Student: The target is phosphoribosyl-ATP pyrophosphatase from Hyphomicrobiales: MKNIDYLEKLTETIKNNSFKDVEVSYTAKLIGDIEYLSKKIGEEAAEVIVAAMSKDKDNLKREAADLIYHLMVLLEQGNLSIDDVCGELMRRRGVSGHEEKSSRK

The starting nanobody is: QLQLVESGGGLVQPGGSLRLSCEASGFILSKYLTYWYRQAPGKQRELVAFINYLGYIRYADSVKGRFTISRDNAKNTVYLQMNSLRPEDTAIYYCVTADVKGEDHTTYWGKGTPVTVSS

Backbone model:
């Protein structure tokens, strides 16, 4: 199993942790405060940029992981997942290249 | 002062239905995360359903397909429609609101409304 396959399992972990008491679950707290979640996404994106500019590969990996996690929590509130995002990227890029060309009107 | 008042509980036959109401006063309920919890005698409290301020809704597996949470913002009320009731649903049902501010939170509990499902 490739590490990328973990994102499917993380999707299920986020669903499960969102259905917990805010006293015991950070994910539940994020679901409870969109302003805080939105700020975290912006902060983690900035940290990714800082890590890239400082050429700190280990920190880039950590900050990118934090950004991905918080983005996946945001998607869950819209009843979306990272799989839906992958579907959109596939629609744009080649799996449906003929179809994408015809739908660009 | 902030209050949550549950109503709609009672005695019902298996297979019956009840609609619980949770009316808030002193604050706007749609701004917060609202839960329904239940606690049967001698058992731990169980999270049944929630709705957040964006309308994101989740249910316990044990009630999925039978219970529906909803919110009426004009009446500042959250509902729990309970269909196909079973004896295992017998409990005191609590409405709970959480005001989450980042990693901090404040929780407000109603006094509970009892539901008894018996044949």
């Amino acid at each position: 199993m490739k590490n990328i396959d973990y994102l499917e399992k993380l999707t299920e972990t986020i669903k499960n942790n969102s259905f917990k008491d805010v006293e015991v679950s950070y994910t539940a707290k994020l679901i409870g405060d969109i302003e805080y979640l939105s700020k975290k996404i912006g902060e983690e994106a900035a940290e990714v940029i800082v890590a890239a500019m400082s050429k700190d590969k280990d920190n880039l990996k950590r900050e990118a992981a934090d950004l991905i996690y918080h983005l996946m929590v945001l998607l869950e509130q819209g009843n979306l997942s990272i799989d839906d995002v992958c579907g959109e990227l596939m629609r744009r890029r080649g799996v449906s290249g003929h179809e994408e060309k015809s739908s660009r009107k | 002062q902030l209050q949550l008042v549950e109503s709609g509980g009672g005695l019902v036959q298996p297979g019956g239905s009840l609609r619980l109401s949770c009316e808030a006063s002193g604050f706007i309920l749609s701004k917060y995360l609202t839960y329904w919890y239940r606690q049967a005698p001698g058992k731990q409290r169980e999270l049944v359903a929630f709705i957040n301020y964006l309308g994101y809704i989740r249910y316990a597996d044990s009630v999925k397909g039978r219970f529906t949470i909803s919110r009426d913002n004009a009446k500042n009320t959250v509902y729990l429609q309970m269909n196909s009731l079973r004896p295992e649903d017998t409990a005191i049902y609590y409405c709970v609101t959480a005001d989450v501010k980042g990693e901090d939170h404040t929780t407000y509990w109603g006094k509970g409304t009892p539901v008894t499902v018996s044949s």

Where do they meet?

Tutor: The binder's CDR2 covers a mostly helical patch including target Ser18, Ile31, Ile34, Glu76 and Gln77. CDR3 reaches target Val22, Glu23, Lys29 and Asp33. Numbering is sequential along each chain, not an antibody scheme. All structures and binding effects here are computed, not measured.

Student: The start is our parent sequence until something beats it. What about Arg58→Tyr, Tyr59→Leu and Gly102→Leu? Arg58 hydrogen-bonds to target Lys15 and Ser18, Tyr59 grazes target Phe19, and Gly102's backbone bonds to target Asp33.

Tutor: Predicted binding is much weaker, with no reliable pose. Losing arginine's bonds or glycine's flexibility could matter, but neither is isolated.

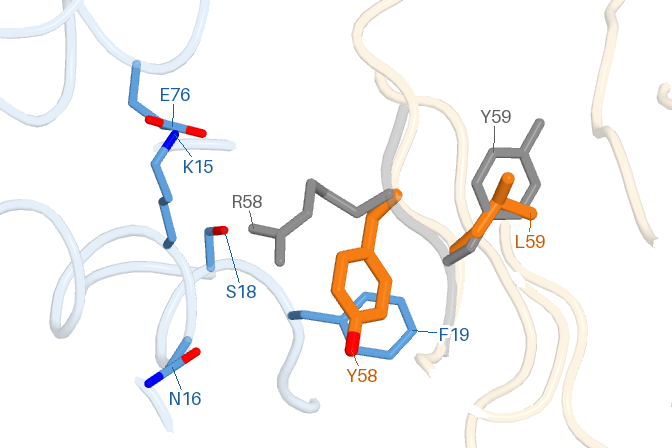
Arg58→Tyr and Tyr59→Leu overlaid on the parent pose near target Lys15, Ser18 and Phe19, with old side chains gray, new ones orange and target residues blue. Dashes in these pictures mark polar contacts in a single prediction; the text goes by what most predictions agree on, which may be fewer bonds.

Student: And Tyr53→Asp, Tyr56→Met and Tyr59→Lys? Tyr53 lies against target Gly32, Asp33 and Ile34, while Tyr56 hydrogen-bonds to target Ser18 and Glu76.

Tutor: Predicted affinity decreases sharply, and the binder's placement is uncertain. Methionine cannot replace those hydroxyl bonds, and aspartate might repel target Asp33.

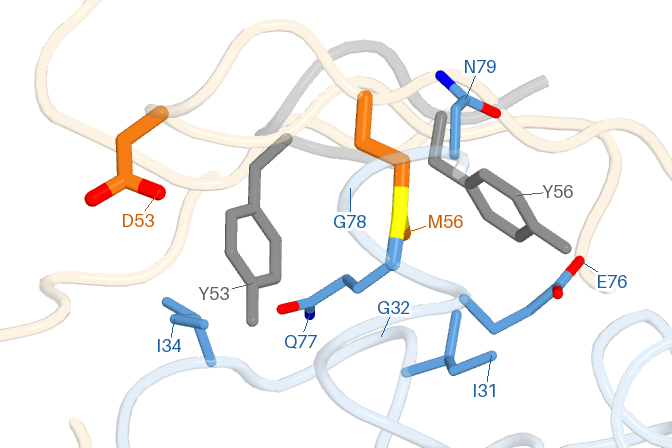
Tyr56→Met and Tyr53→Asp beside target Ile31, Ile34, Glu76 and Gln77.

Student: How about Asn52→Thr, Tyr53→Ser and His105→Tyr? Asn52 bonds to the target's Ile31 backbone and Gln77, and His105 to target Glu23.

Tutor: The predicted effect is strongly negative, leaving no dependable contacts. Threonine may not reach asparagine's partners, though this trial cannot separate the substitutions.

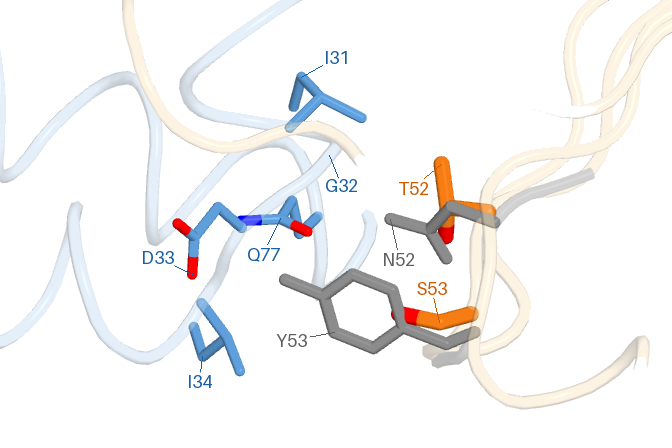
Tyr53→Ser and Asn52→Thr overlaid on the parent pose near target Ile31, Asp33, Ile34 and Gln77.

Student: Ala98 rests against target Val22. What does Ala98→Tyr do?

Tutor: The variant is predicted to bind far more weakly and has no settled pose. A ring probably cannot fit where the methyl group sits.

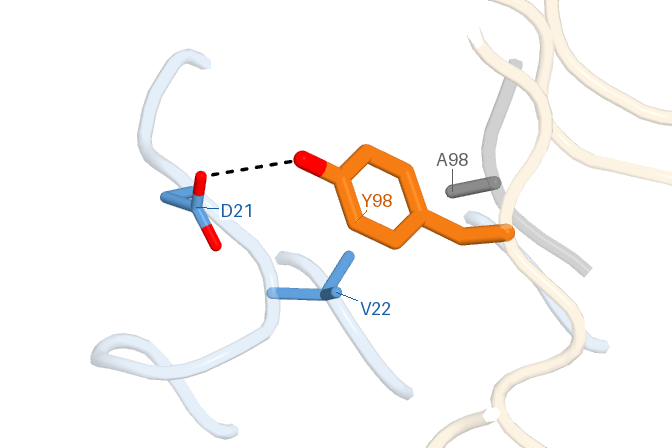
Ala98→Tyr beside target Asp21 and Val22.

Student: And His105→Tyr alone? Besides its hydrogen bond, the histidine lies against target Val22 and Glu23.

Tutor: Predicted affinity is about unchanged, so the parent sequence stays. Tyrosine touches both residues and adds target Lys29, but the Glu23 bond goes, as does binder Glu103's backbone bond to Lys29. Gains and losses may cancel.

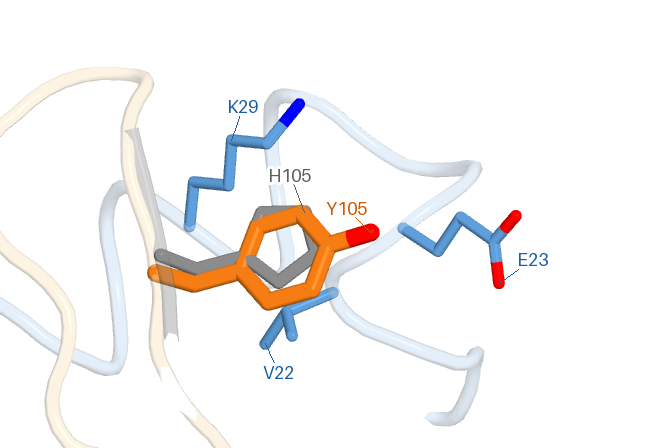
His105→Tyr beside target Val22, Glu23 and Lys29.

Student: What about Tyr56→Met alone? That ring lies against target Ile31, Glu76 and Gln77.

Tutor: Predicted binding is far weaker, without a trustworthy pose. The site seems to need more than hydrophobicity, since tyrosine supplies both a flat surface and hydrogen bonds.

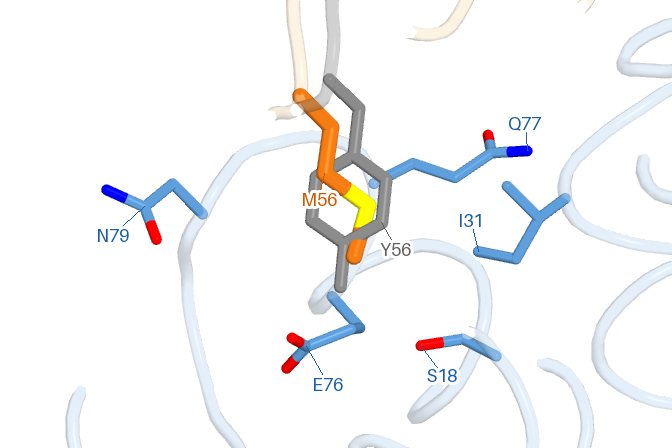
Tyr56→Met among target Ser18, Ile31, Glu76 and Gln77.

Student: Val100 sits among target Val22, Lys29, Gly32 and Asp33. How does Val100→Ile fare?

Tutor: Predicted affinity decreases greatly, and the contacts become uncertain. Isoleucine adds just one carbon, which suggests a space that valine already fills.

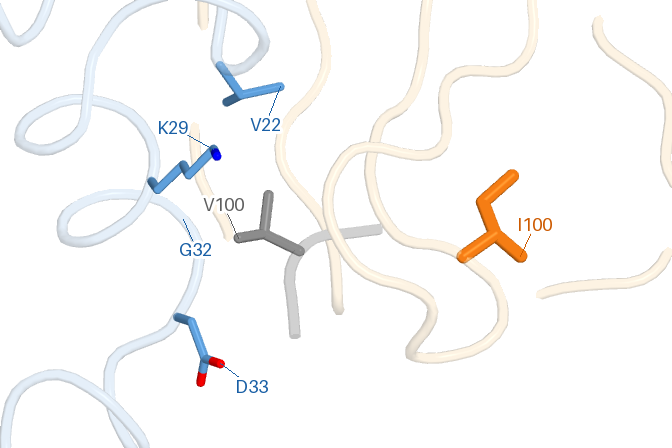
Val100→Ile overlaid on the parent pose among target Val22, Lys29, Gly32 and Asp33.

Student: What of Tyr53→Trp, Tyr56→Leu and Arg58→Leu, where the old residues bond to target Asp33, Glu76 and Lys15, among others?

Tutor: The predicted effect is strongly negative, with no clear placement. Neither leucine side chain can hydrogen-bond. Losing Tyr56 may be enough, judging by the methionine result.

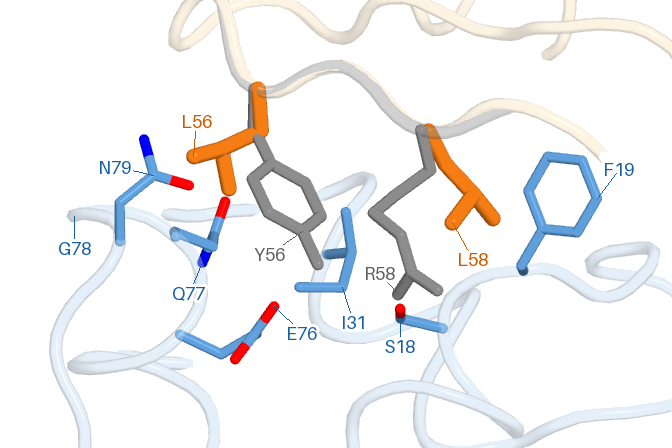
Tyr56→Leu and Arg58→Leu overlaid on the parent pose near target Ser18, Phe19, Ile31 and Glu76.

Student: Leu54 touches target Ile34 and Gln77. What happens with Leu54→Lys?

Tutor: Predicted binding is weaker, though less drastically, and the pose is unreliable. A charged side chain probably suits hydrophobic Ile34 less well than leucine does.

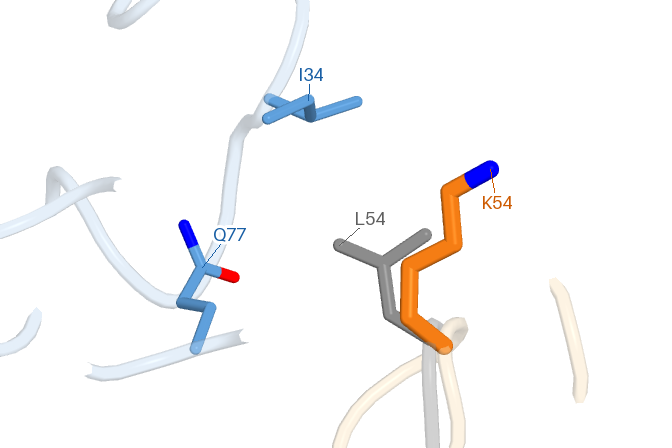
Leu54→Lys overlaid on the parent pose near target Ile34 and Gln77.

Student: And Asn52→Phe, replacing the amide that links target Ile31 and Gln77?

Tutor: It is predicted to bind much more weakly, with no convincing arrangement. Phenylalanine's side chain cannot form those bonds and may crowd the helix.

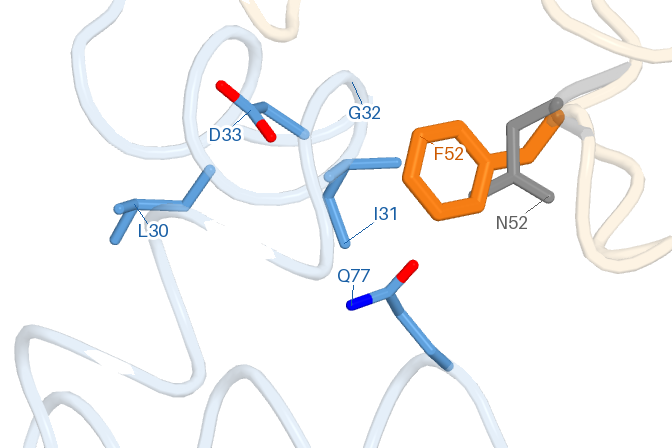
Asn52→Phe overlaid on the parent pose near target Ile31, Gly32 and Gln77.

Student: In CDR1, Tyr35 hydrogen-bonds to target Val22's backbone. What about Tyr35→Trp?

Tutor: Predicted affinity decreases steeply, and no firm pose emerges. Tryptophan is larger and holds its donor elsewhere, so it probably misses that backbone.

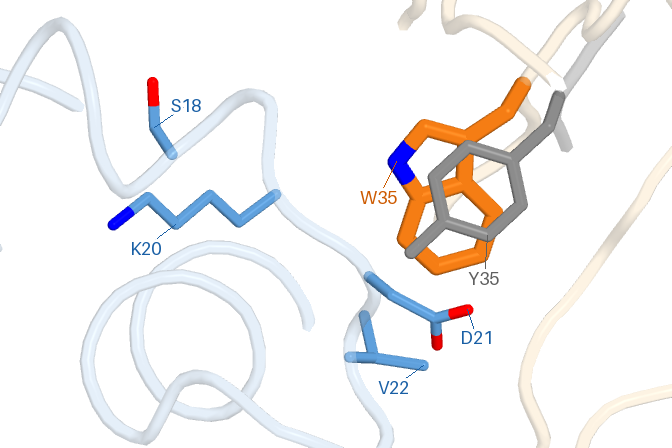
Tyr35→Trp beside target Lys20, Asp21 and Val22.

Student: How do Asn52→Arg, Val100→Ser and Glu103→Tyr fare? Asn52 and Val100 meet the target around Ile31 and Gly32, while Glu103 touches target Tyr26 and bonds to target Lys29 and Tyr36.

Tutor: Predicted binding is much weaker, and the new contacts are unclear. Arginine may be too long and serine may leave a gap, but the individual effects are unknown.

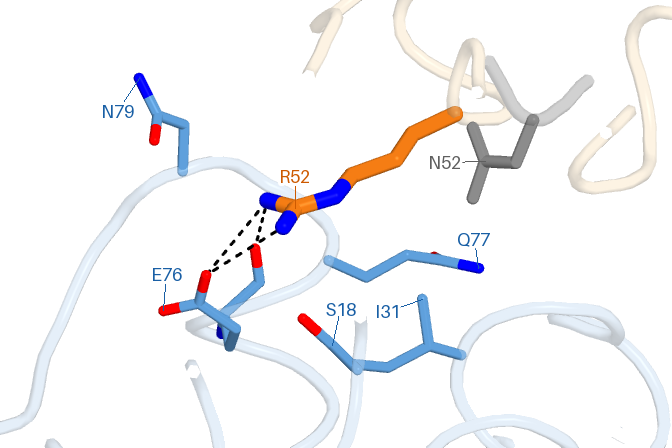
Asn52→Arg near target Ser18, Ile31, Glu76 and Gln77.

Student: What about Tyr53→Ser alone? The tyrosine covers target Gly32 through Ile34 and bonds to the backbone of Asp33 and Ile34.

Tutor: Predicted affinity increases, and this becomes the parent sequence. Serine only brushes Ile34, and binder Asn52 and Leu54 lose their contacts with target Gln77. These losses do not explain the gain, though the large ring might have been awkward to accommodate.

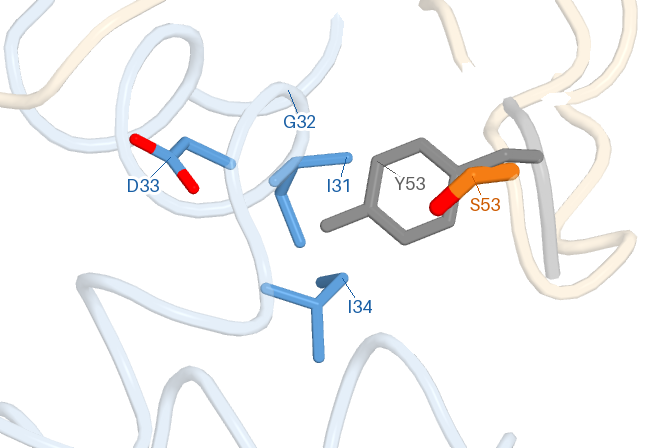
Tyr53→Ser beside target Ile31, Gly32, Asp33 and Ile34.

Student: With Ser53 kept, what do Asn52→Thr, Val100→Pro and Thr107→Lys do? Asn52 still bonds to target Ile31, and Val100 leans on target Val22, which Thr107 just grazes.

Tutor: The predicted effect is strongly negative, with the pose in doubt. Proline could distort CDR3, or threonine could lose the Ile31 bond, but neither is tested alone.

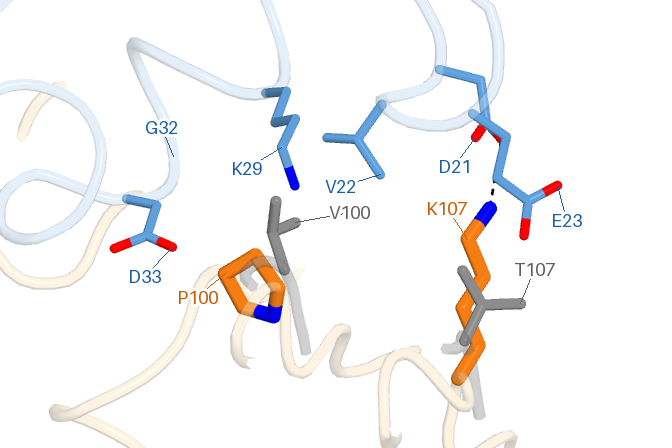
Val100→Pro and Thr107→Lys near target Val22, Glu23, Lys29 and Asp33.

Student: And Leu29→Ile, Arg58→Gln and His105→Tyr? Binder Leu29 has no steady target contact, Arg58 meets target Lys15, Ser18 and Phe19, and His105 meets target Val22 and Glu23.

Tutor: This variant is predicted to bind more tightly, so all three join the parent sequence. Gln58 keeps the Lys15 backbone bond and the Phe19 contact but drops the Ser18 bond. Tyr105 again trades the Glu23 bond for contact with target Lys29, and Ile29 still makes no steady contact.

Elsewhere, binder Leu33 now touches target Ile31, and binder Asn52 and Leu54 regain target Gln77. Binder Leu47 and Asn52 stop packing against target Lys20 and Ile31, respectively, and binder Glu103 loses its Lys29 bond. The interface may settle differently, but no single substitution earns the credit.

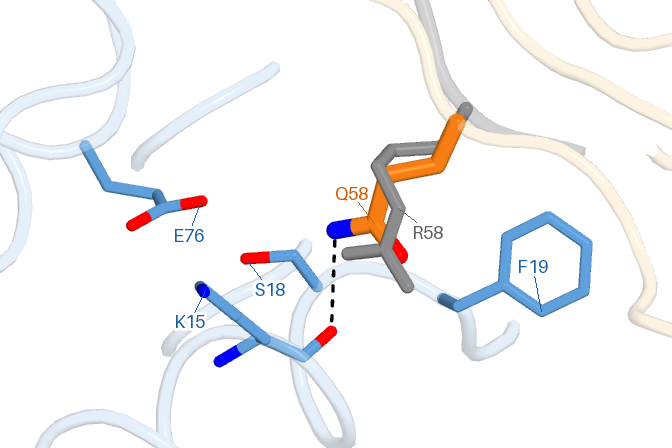
Arg58→Gln beside target Lys15, Ser18, Phe19 and Glu76.

Student: Lys101 only skims target Asp33. What does Lys101→Arg do?

Tutor: Predicted binding is far weaker, and the binder cannot be placed reliably. The charge is conserved, and such a faint contact does not explain the drop.

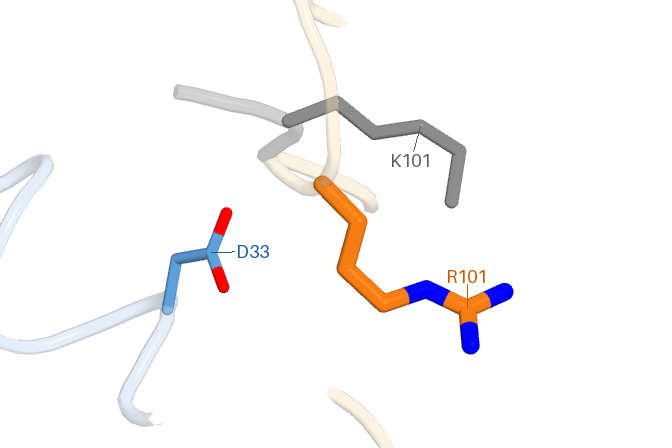
Lys101→Arg beside target Asp33.

Student: Which design is best overall?

Tutor: The one carrying Leu29→Ile, Tyr53→Ser, Arg58→Gln and His105→Tyr: QLQLVESGGGLVQPGGSLRLSCEASGFIISKYLTYWYRQAPGKQRELVAFINSLGYIQYADSVKGRFTISRDNAKNTVYLQMNSLRPEDTAIYYCVTADVKGEDYTTYWGKGTPVTVSS

It is predicted to bind much more tightly than the start, and its interface is modelled with confidence.

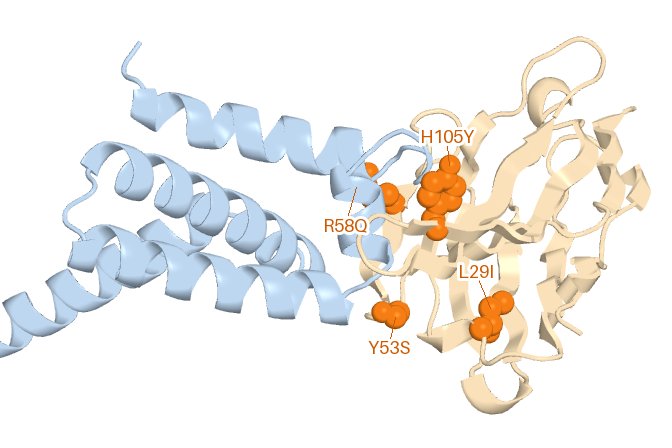
The final complex, with the target pale blue, the binder pale orange and side chains that differ from the start as orange spheres.

Student: What does this target want from a binder?

Tutor: The predictions favor tyrosines at binder positions 35 and 56, bonding to the target's Val22 backbone and Glu76, and a compact asparagine at 52, bonding to target Ile31 and Gln77. They favor small hydrophobic Ala98 and Val100 against target Val22, and uncharged Leu54 against target Ile34. Binder Phe50 also covers target Phe19 and Ile31, though no trial varies it.

Serine is preferred to tyrosine at 53, glutamine works at 58 in combination, and 105 accepts histidine or tyrosine. The predictions argue against extra bulk at 35, 52, 98 or 100, lysine at 54, losing the tyrosine at 56, and even arginine for lysine at 101.